# Tuning a nanobody against an RCK N-terminal domain-containing protein

The starting design is a 118-residue nanobody that lies against a mostly helical patch of its target, an RCK N-terminal domain-containing protein, using its framework as well as its three CDR loops. Every structure, gain and loss described here is a computational estimate, not a measurement.

Target sequence: MSDEVILVTAPNEAARNFIRLLMYKKLSFAVLTNSAQEEKQVKRLGVEHIIRMDTAFTSKWLLPNAAVGRIFIFENSLNLTCRFLQICRPWTRKPITIITQLNHPRGVYRGMGADHVIFTIKGEVGFLLNGERAAVN

Starting nanobody: QVQLVESGGGLVQAGGSLRLSCAASGFDFSAYNFAWFRRAPGKEREFVAAILSGNGSKFYTDSVKGRFTISRDHAKNTVSLQMNSLRPEDTAVYYCATINIRTRRWYWGQGTRVTVSA

This is the structural model for those sequences.
Amino acid sequence: MSDEVILVTAPNEAARNFIRLLMYKKLSFAVLTNSAQEEKQVKRLGVEHIIRMDTAFTSKWLLPNAAVGRIFIFENSLNLTCRFLQICRPWTRKPITIITQLNHPRGVYRGMGADHVIFTIKGEVGFLLNGERAAVN
Amino acid sequence: QVQLVESGGGLVQAGGSLRLSCAASGFDFSAYNFAWFRRAPGKEREFVAAILSGNGSKFYTDSVKGRFTISRDHAKNTVSLQMNSLRPEDTAVYYCATINIRTRRWYWGQGTRVTVSA
């Protein structure tokens, strides 16, 4: 299997730490952003592939010749999280994981197609990438 | 085949009320979760409210909490959105939606237009 592209949102520091780990492991990924301000923050990390979701209503994957792999959505608001989930669900048959730091039920995300909802107090979810290695280039 | 048909949109003055309905057919209504989304002119589609199968838990975006109520009627196979204390910012096309979790496919109605005048 050739490399699949991991998708990740970047609304908070937990997401940015996860992105730093993706970069450290040299995994193939793209960042979904919802604003120009968020895009600037992500660019400062050195991220190469950024997709702006706030300027397009699209059901279409925007990186030609790349398959979408797993998707990690870091929760921001219920509205934005559900919007990302709704848009991204048809892009992949791989798991979509919601990462939340809010300690209350998030049954709506599973009911709208998320495969996993993970609660974390400190935002440390690097274990989701344990055993992952960069594709041989 | 899955069909969702919205109705109940229209023109209303700020502070007024509307009730949207979504008639569902082509599947086991009681087993599905439903959501309302809306798309304002020049903006992206956004989540408004959801109601889950099973325990009937309801979820709302912050801007509509206390003003909108989602509900379902198993006898009529309909999902409703009661919209009270309407504001011009609620002006949008409102869409009823559901997802088949097994196939991961979203189904959408055609939308119903709501215009709230100042």

Residues are numbered sequentially along each chain, not by an antibody scheme. The nanobody's Phe37, Phe47, Ile99 and Trp106 gather around the target's Met112. In CDR2, Leu52 and Phe59 cover target Val108, while Arg104 in CDR3 reaches target Arg89 and Asp115. Each round makes two swaps in the parent, the best nanobody so far.

## The CDR loops around target Val108 and Arg89

Round 1 pairs F59V with R104E, and the predicted verdict is a large loss. In the parent, Phe59 rests on target Val108, and Arg104 forms a salt bridge with target Asp115 and a hydrogen bond to the backbone of target Arg93. Glutamate would plausibly repel Asp115, but the variant has no reliable placement, so its contacts are unknown.

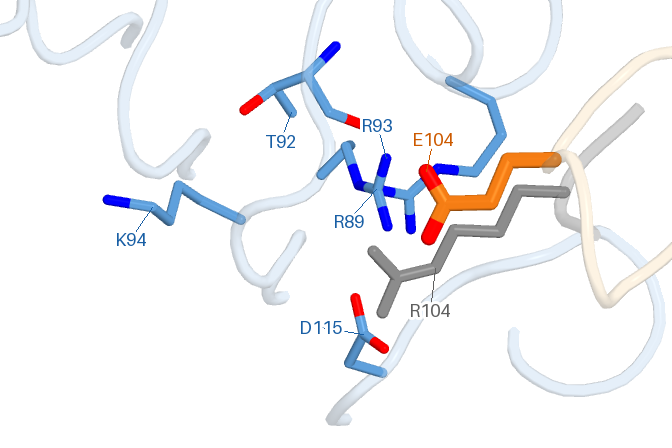
R104E overlaid on the parent's pose, with the old side chain gray, the new one orange, and target residues including Arg89, Arg93 and Asp115 blue. Only one of the repeated predictions is pictured each time, with dashes for its possible hydrogen bonds; the text counts only contacts that most of the models share.

With N33Q and I99M in round 2, the modelled interface is likely far worse than the parent's. The nanobody's Asn33 hydrogen-bonds to the backbone of target Gly111, and its Ile99 lies against target Arg89 and Met112. Both swaps keep the general chemistry but lengthen the side chain, which suggests that reach or shape matters at one or both sites.

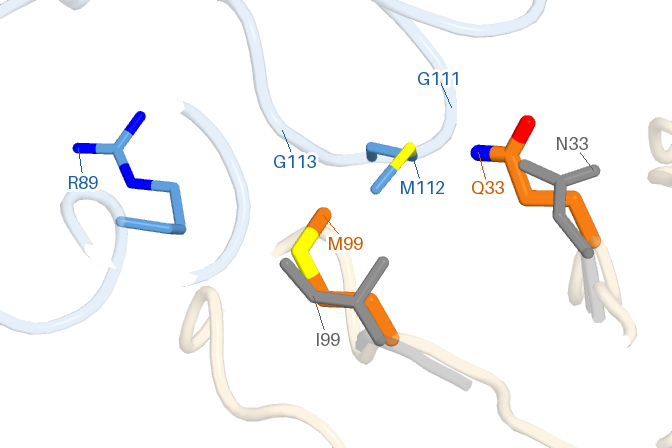
I99M and N33Q near target Arg89, Gly111 and Met112.

In silico, round 3's F59L and I101L should lower affinity. The parent's Phe59 covers target Val108, whereas Ile101 only grazes target Arg110, Gly111 and Gly113. Both positions stay hydrophobic, and without a dependable model of the variant, the contacts do not explain the drop.

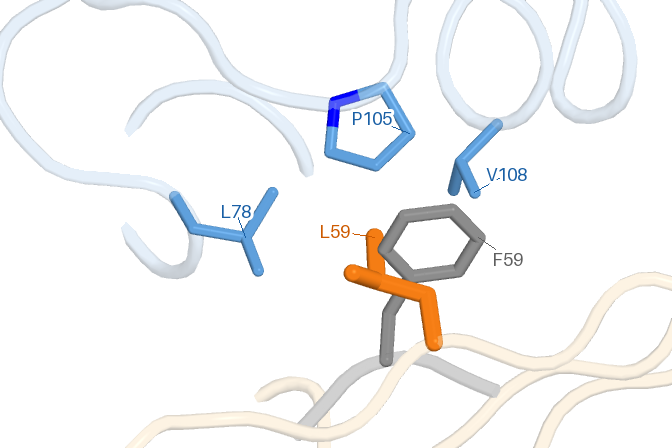
F59L beside target Leu78, Pro105 and Val108.

Round 4 brings L52I and R104K, and predicted affinity is improved. Arg104 sat close to the like charge of target Arg89. Lys104 still lies along Arg89 and now meets target Gly113, but gives up the Asp115 salt bridge and the Arg93 hydrogen bond. Ile52 only brushes target Gly107 and Gly111, where leucine pressed on Gly107 and Val108.

Elsewhere, the nanobody's Glu44 gains contact with target Thr55 and its Phe59 with target Gly107, while Ile99 loses target Arg89. Lysine's smaller charged group may be easier to fit beside an arginine, though neither swap can be credited alone. Both carry forward into the new parent.

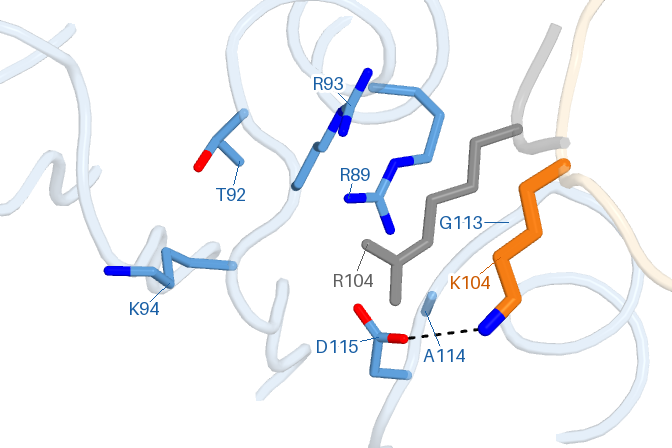
R104K among target Arg89, Arg93, Gly113 and Asp115.

Round 5 tries F59I with I99H, and the computed result is a large loss. The parent's Phe59 now spans target Pro105, Gly107 and Val108, and Ile99 touches target Met112. A polar histidine may be a poor partner for methionine, and branched isoleucine may not lie where the flat ring did.

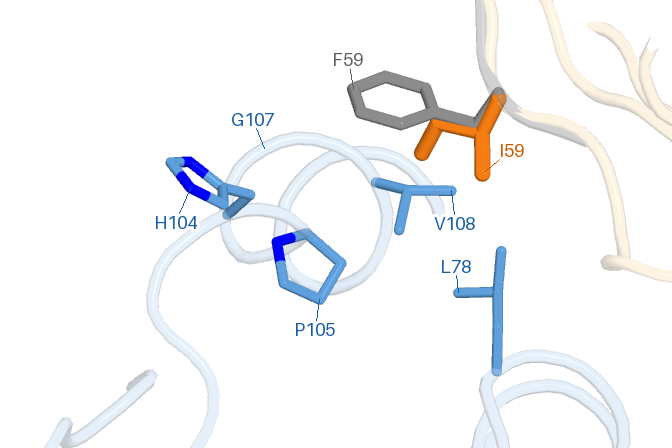
F59I on the parent's pose, with target Pro105, Gly107 and Val108.

## CDR3 and its neighbours along target Gln86 and Arg89

For N33D and W106E in round 6, the modelled interface is likely much poorer than the parent's. The nanobody's Trp106 stretches across target Gln86, Arg89 and Met112, a surface that glutamate probably cannot cover even if Arg89 attracts it. Aspartate at 33 also lacks the amide that can donate a hydrogen bond to the backbone of target Gly111.

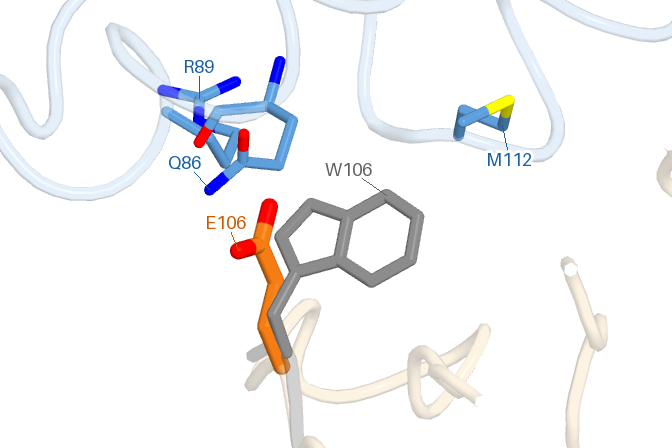
W106E on the parent's pose, facing target Gln86, Arg89 and Met112.

Round 7's F59V and K104T are expected to lower affinity sharply. The parent's Phe59 covers the target's Val108 patch, and Lys104 extends to target Arg89 and Gly113. Short, branched replacements may fit these surfaces poorly, though no trustworthy pose emerges to show it.

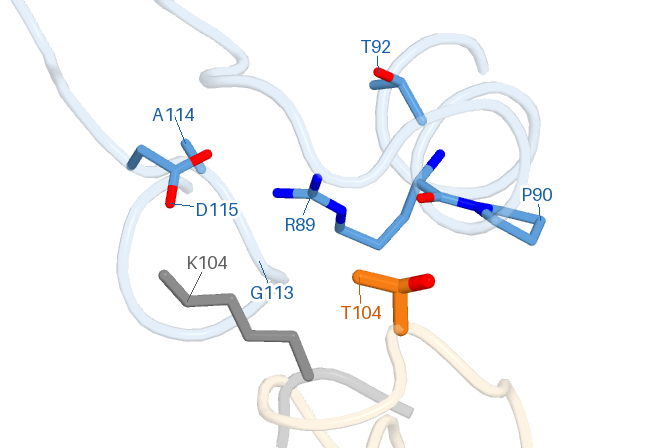
K104T on the parent's pose, near target Arg89, Gly113 and Asp115.

Round 8 combines F59A and W106Y, and predicted affinity improves. Tyr106 keeps tryptophan's contacts with target Gln86, Arg89 and Met112 and adds a hydrogen bond to the Met112 backbone. Ala59 retains target Val108 but lets go of Pro105 and Gly107. The nanobody's Ile52 settles onto target Val108 and Gly111, Asn33 also closes on Gly111, and Glu44 loses target Thr55.

A ring that both covers the surface and makes a hydrogen bond is an appealing explanation, but the smaller residue at 59 may also let the loops sit closer. Both swaps join L52I and R104K in the parent.

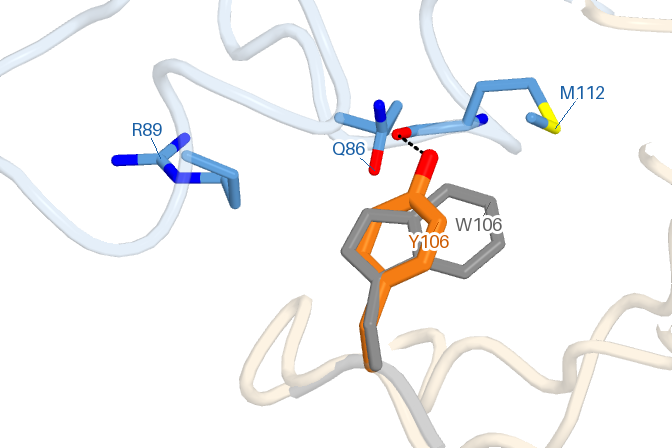
W106Y against target Gln86, Arg89 and Met112.

## The surface around target Met112

Round 9 tests A50D with K104N, and the computed verdict is a heavy loss. The parent's Ala50 just reaches target Met112, so aspartate would put a charge beside a hydrophobic side chain. Asparagine is probably too short to replace Lys104, which in this parent lies against target Arg89, Gly113 and Asp115.

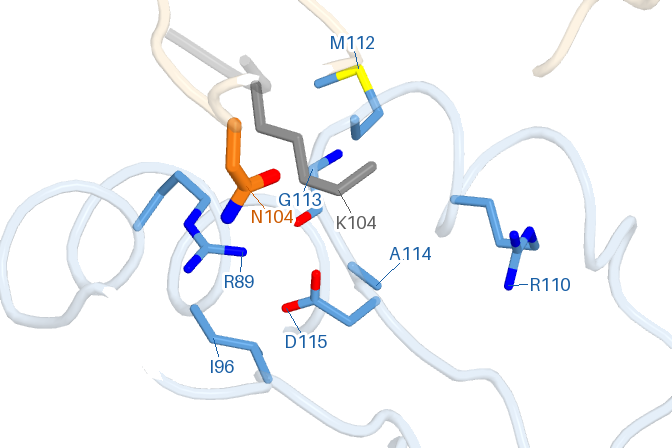
K104N on the parent's pose, with target Arg89, Gly113 and Asp115.

With A35P and Y106W in round 10, the predicted interface likely falls far below the parent's. The nanobody's Ala35 sits against target Met112, and proline could distort the strand that carries it. Tryptophan lacks Tyr106's hydroxyl, but it served in earlier parents, so this pair does not establish what tyrosine alone is worth.

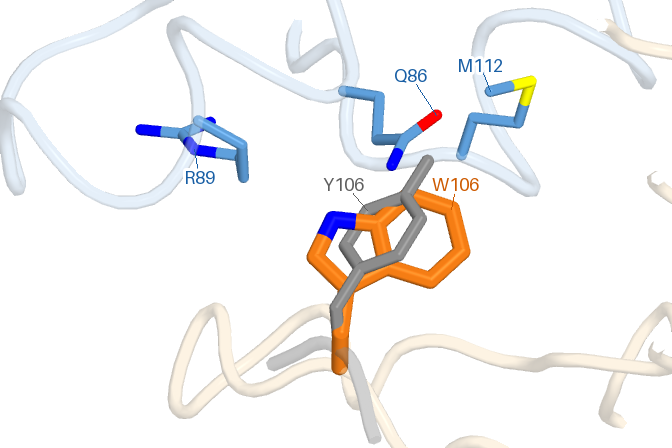
Y106W beside target Gln86, Arg89 and Met112.

In silico, A35D and K104H in round 11 should weaken binding greatly. Aspartate puts a charge where the parent's Ala35 meets target Met112. Histidine, shorter than lysine and mostly neutral, may also fail to span target Arg89, Gly113 and Asp115.

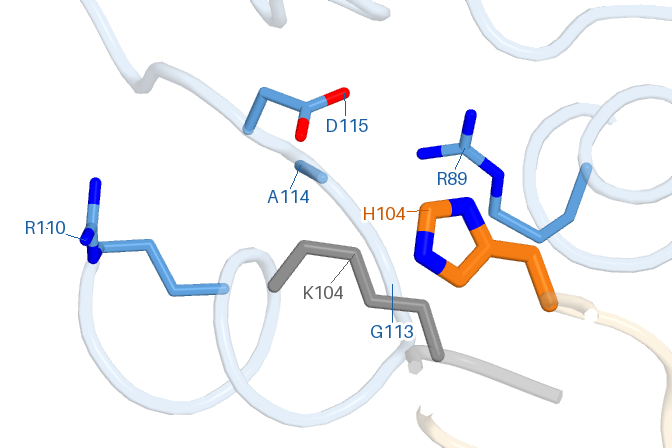
K104H on the parent's pose, near target Arg89, Gly113 and Asp115.

Round 12 introduces A35L and I52Y, and predicted affinity is badly compromised. The parent's Ala35 already touches target Met112, and Ile52 fits against target Val108 and Gly111. Both swaps add bulk where the surfaces already meet, so crowding is a reasonable guess.

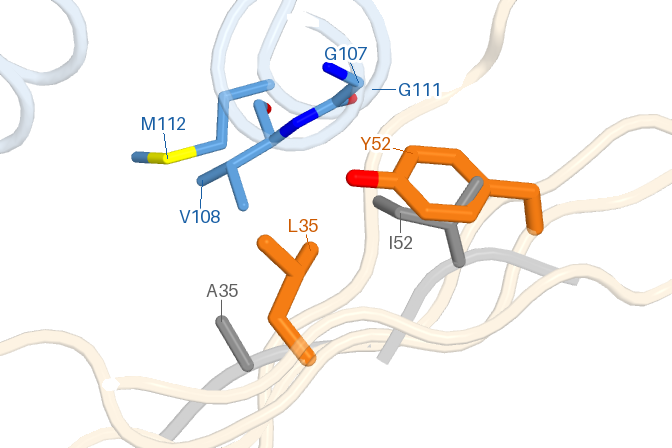
I52Y and A35L with target Val108, Gly111 and Met112.

## CDR2 and CDR3 on either side of target Gly111

Round 13 pairs I52F with Y106L, for a large predicted loss. Leucine has no hydroxyl to repeat Tyr106's hydrogen bond to the backbone of target Met112. Phenylalanine may be too large for Ile52's place by target Val108 and Gly111, since a glycine lets neighbours come right up to the target's backbone.

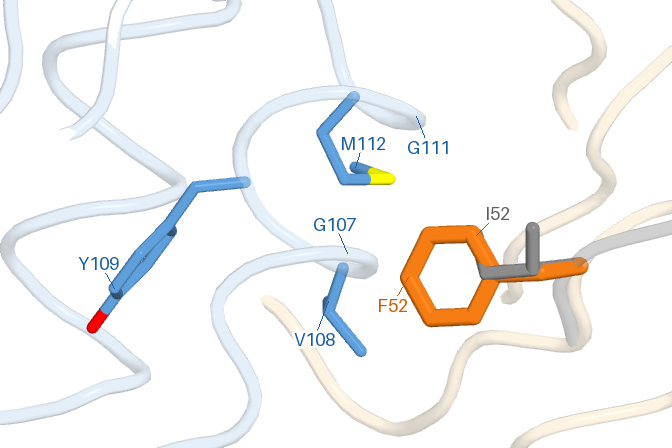
I52F on the parent's pose, beside target Gly107, Val108 and Gly111.

For K104L and Y106L in round 14, the computed interface is likely far worse than the parent's. Lys104 and Tyr106 both lean on target Arg89, and each combines a nonpolar body with a polar tip. Leucines offer only the nonpolar part, which may suit neither target Asp115 nor the backbone of target Met112.

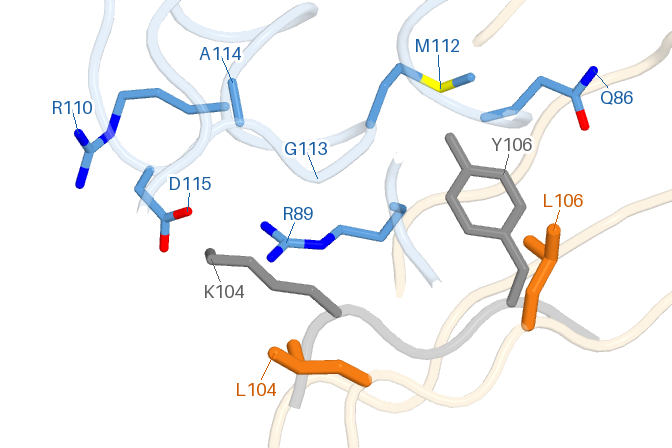
K104L and Y106L on the parent's pose, with target Gln86, Arg89, Met112 and Asp115.

Round 15's A35I and I52W should cut modelled affinity steeply. As in round 12, larger side chains replace the nanobody's compact contacts with target Met112, Val108 and Gly111. The result again fits a shortage of room, without revealing which position is the tighter.

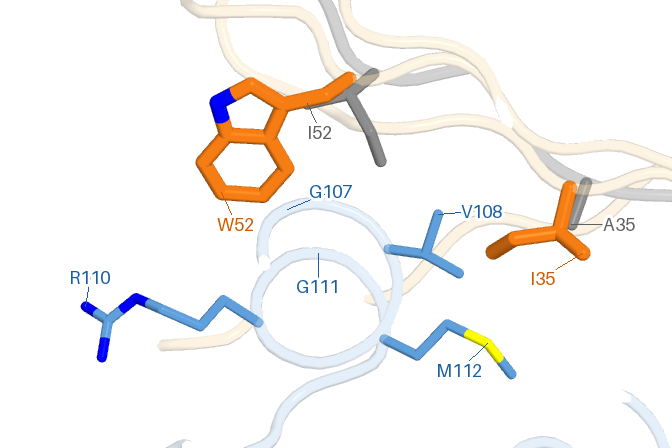
I52W and A35I near target Val108, Gly111 and Met112.

Round 16 makes the swaps A59F and K104M, and expected affinity is severely reduced. Phenylalanine at 59 rested on target Val108 in earlier parents, which casts some suspicion on methionine, with nearly lysine's reach but no charge to offer target Asp115. However, Phe59 might also fit less well now that the nanobody carries Tyr106.

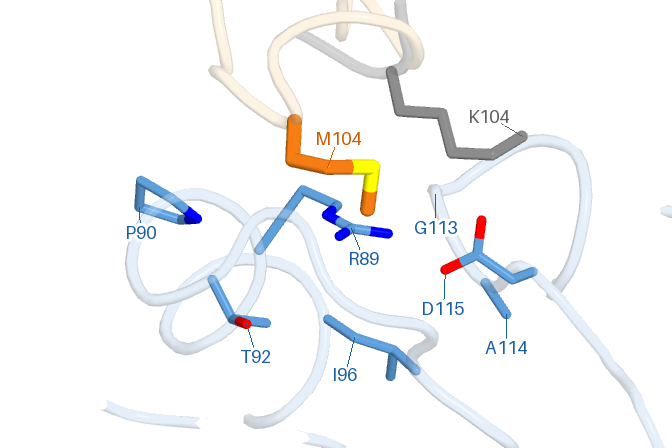
K104M on the parent's pose, among target Arg89, Gly113 and Asp115.

Round 17 tries I52W with Y106S, and the computed verdict is a large loss. Serine keeps a hydroxyl but lacks the ring that carries Tyr106 across target Gln86, Arg89 and Met112. Tryptophan at 52 may again crowd target Val108 and Gly111.

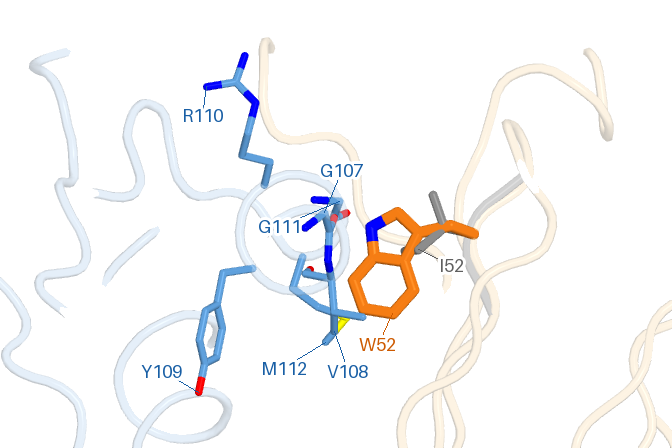
I52W on the parent's pose, facing target Gly107, Val108 and Gly111.

With I99F and Y106V in round 18, the modelled interface is likely much worse than the parent's. The nanobody's Ile99 and Tyr106 both touch target Met112. A ring added at 99 apparently cannot make up for one removed at 106, although this variant too cannot be placed with confidence.

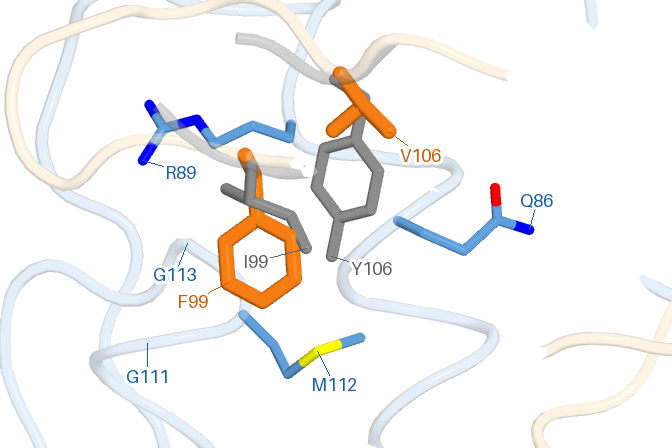
Y106V and I99F on the parent's pose, with target Gln86, Arg89 and Met112.

## The whole interface

The best design is the one from round 8, carrying L52I, F59A, R104K and W106Y. It is predicted to be far better than the start, with moderate confidence in its modelled interface.

Final nanobody: QVQLVESGGGLVQAGGSLRLSCAASGFDFSAYNFAWFRRAPGKEREFVAAIISGNGSKAYTDSVKGRFTISRDHAKNTVSLQMNSLRPEDTAVYYCATINIRTKRYYWGQGTRVTVSA

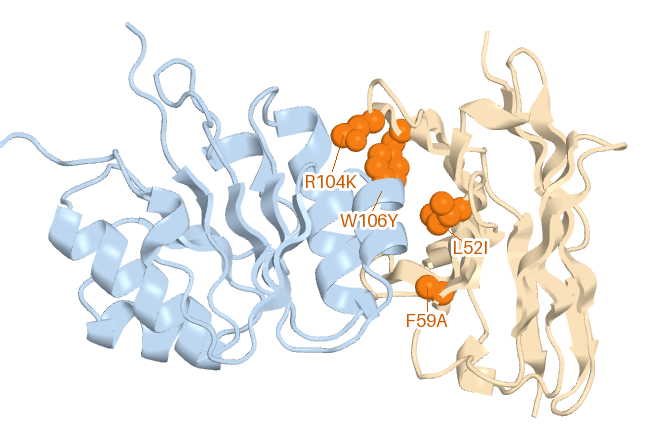
The final complex, with the target pale blue, the nanobody pale orange, and side chains that differ from the start as orange spheres.

The predictions favor a close hydrophobic fit around target Met112, built from the nanobody's Ala35, Phe37, Phe47, Ile99 and Tyr106. The framework adds a salt bridge from Glu44 to target Arg83, hydrogen bonds from Glu46 and the Phe47 backbone to target Asn79, and contact between Trp108 and target Gln86, though no swap tests these.

In the loops, the favored choices are tyrosine at 106 for its ring and hydrogen bond, a long, positive lysine at 104, asparagine at 33 for the backbone of target Gly111, and a medium aliphatic residue at 52. Position 59 is less clear: alanine does well alongside Tyr106, while valine, leucine and isoleucine appear only in losing pairs.

Because every swap has a partner, the warnings are inferences too. The predictions disfavor acidic residues near target Gly111 and Met112, anything larger than alanine at 35, aromatic rings at 52, replacements for isoleucine at 99, and the loss of either the positive charge at 104 or the ring at 106.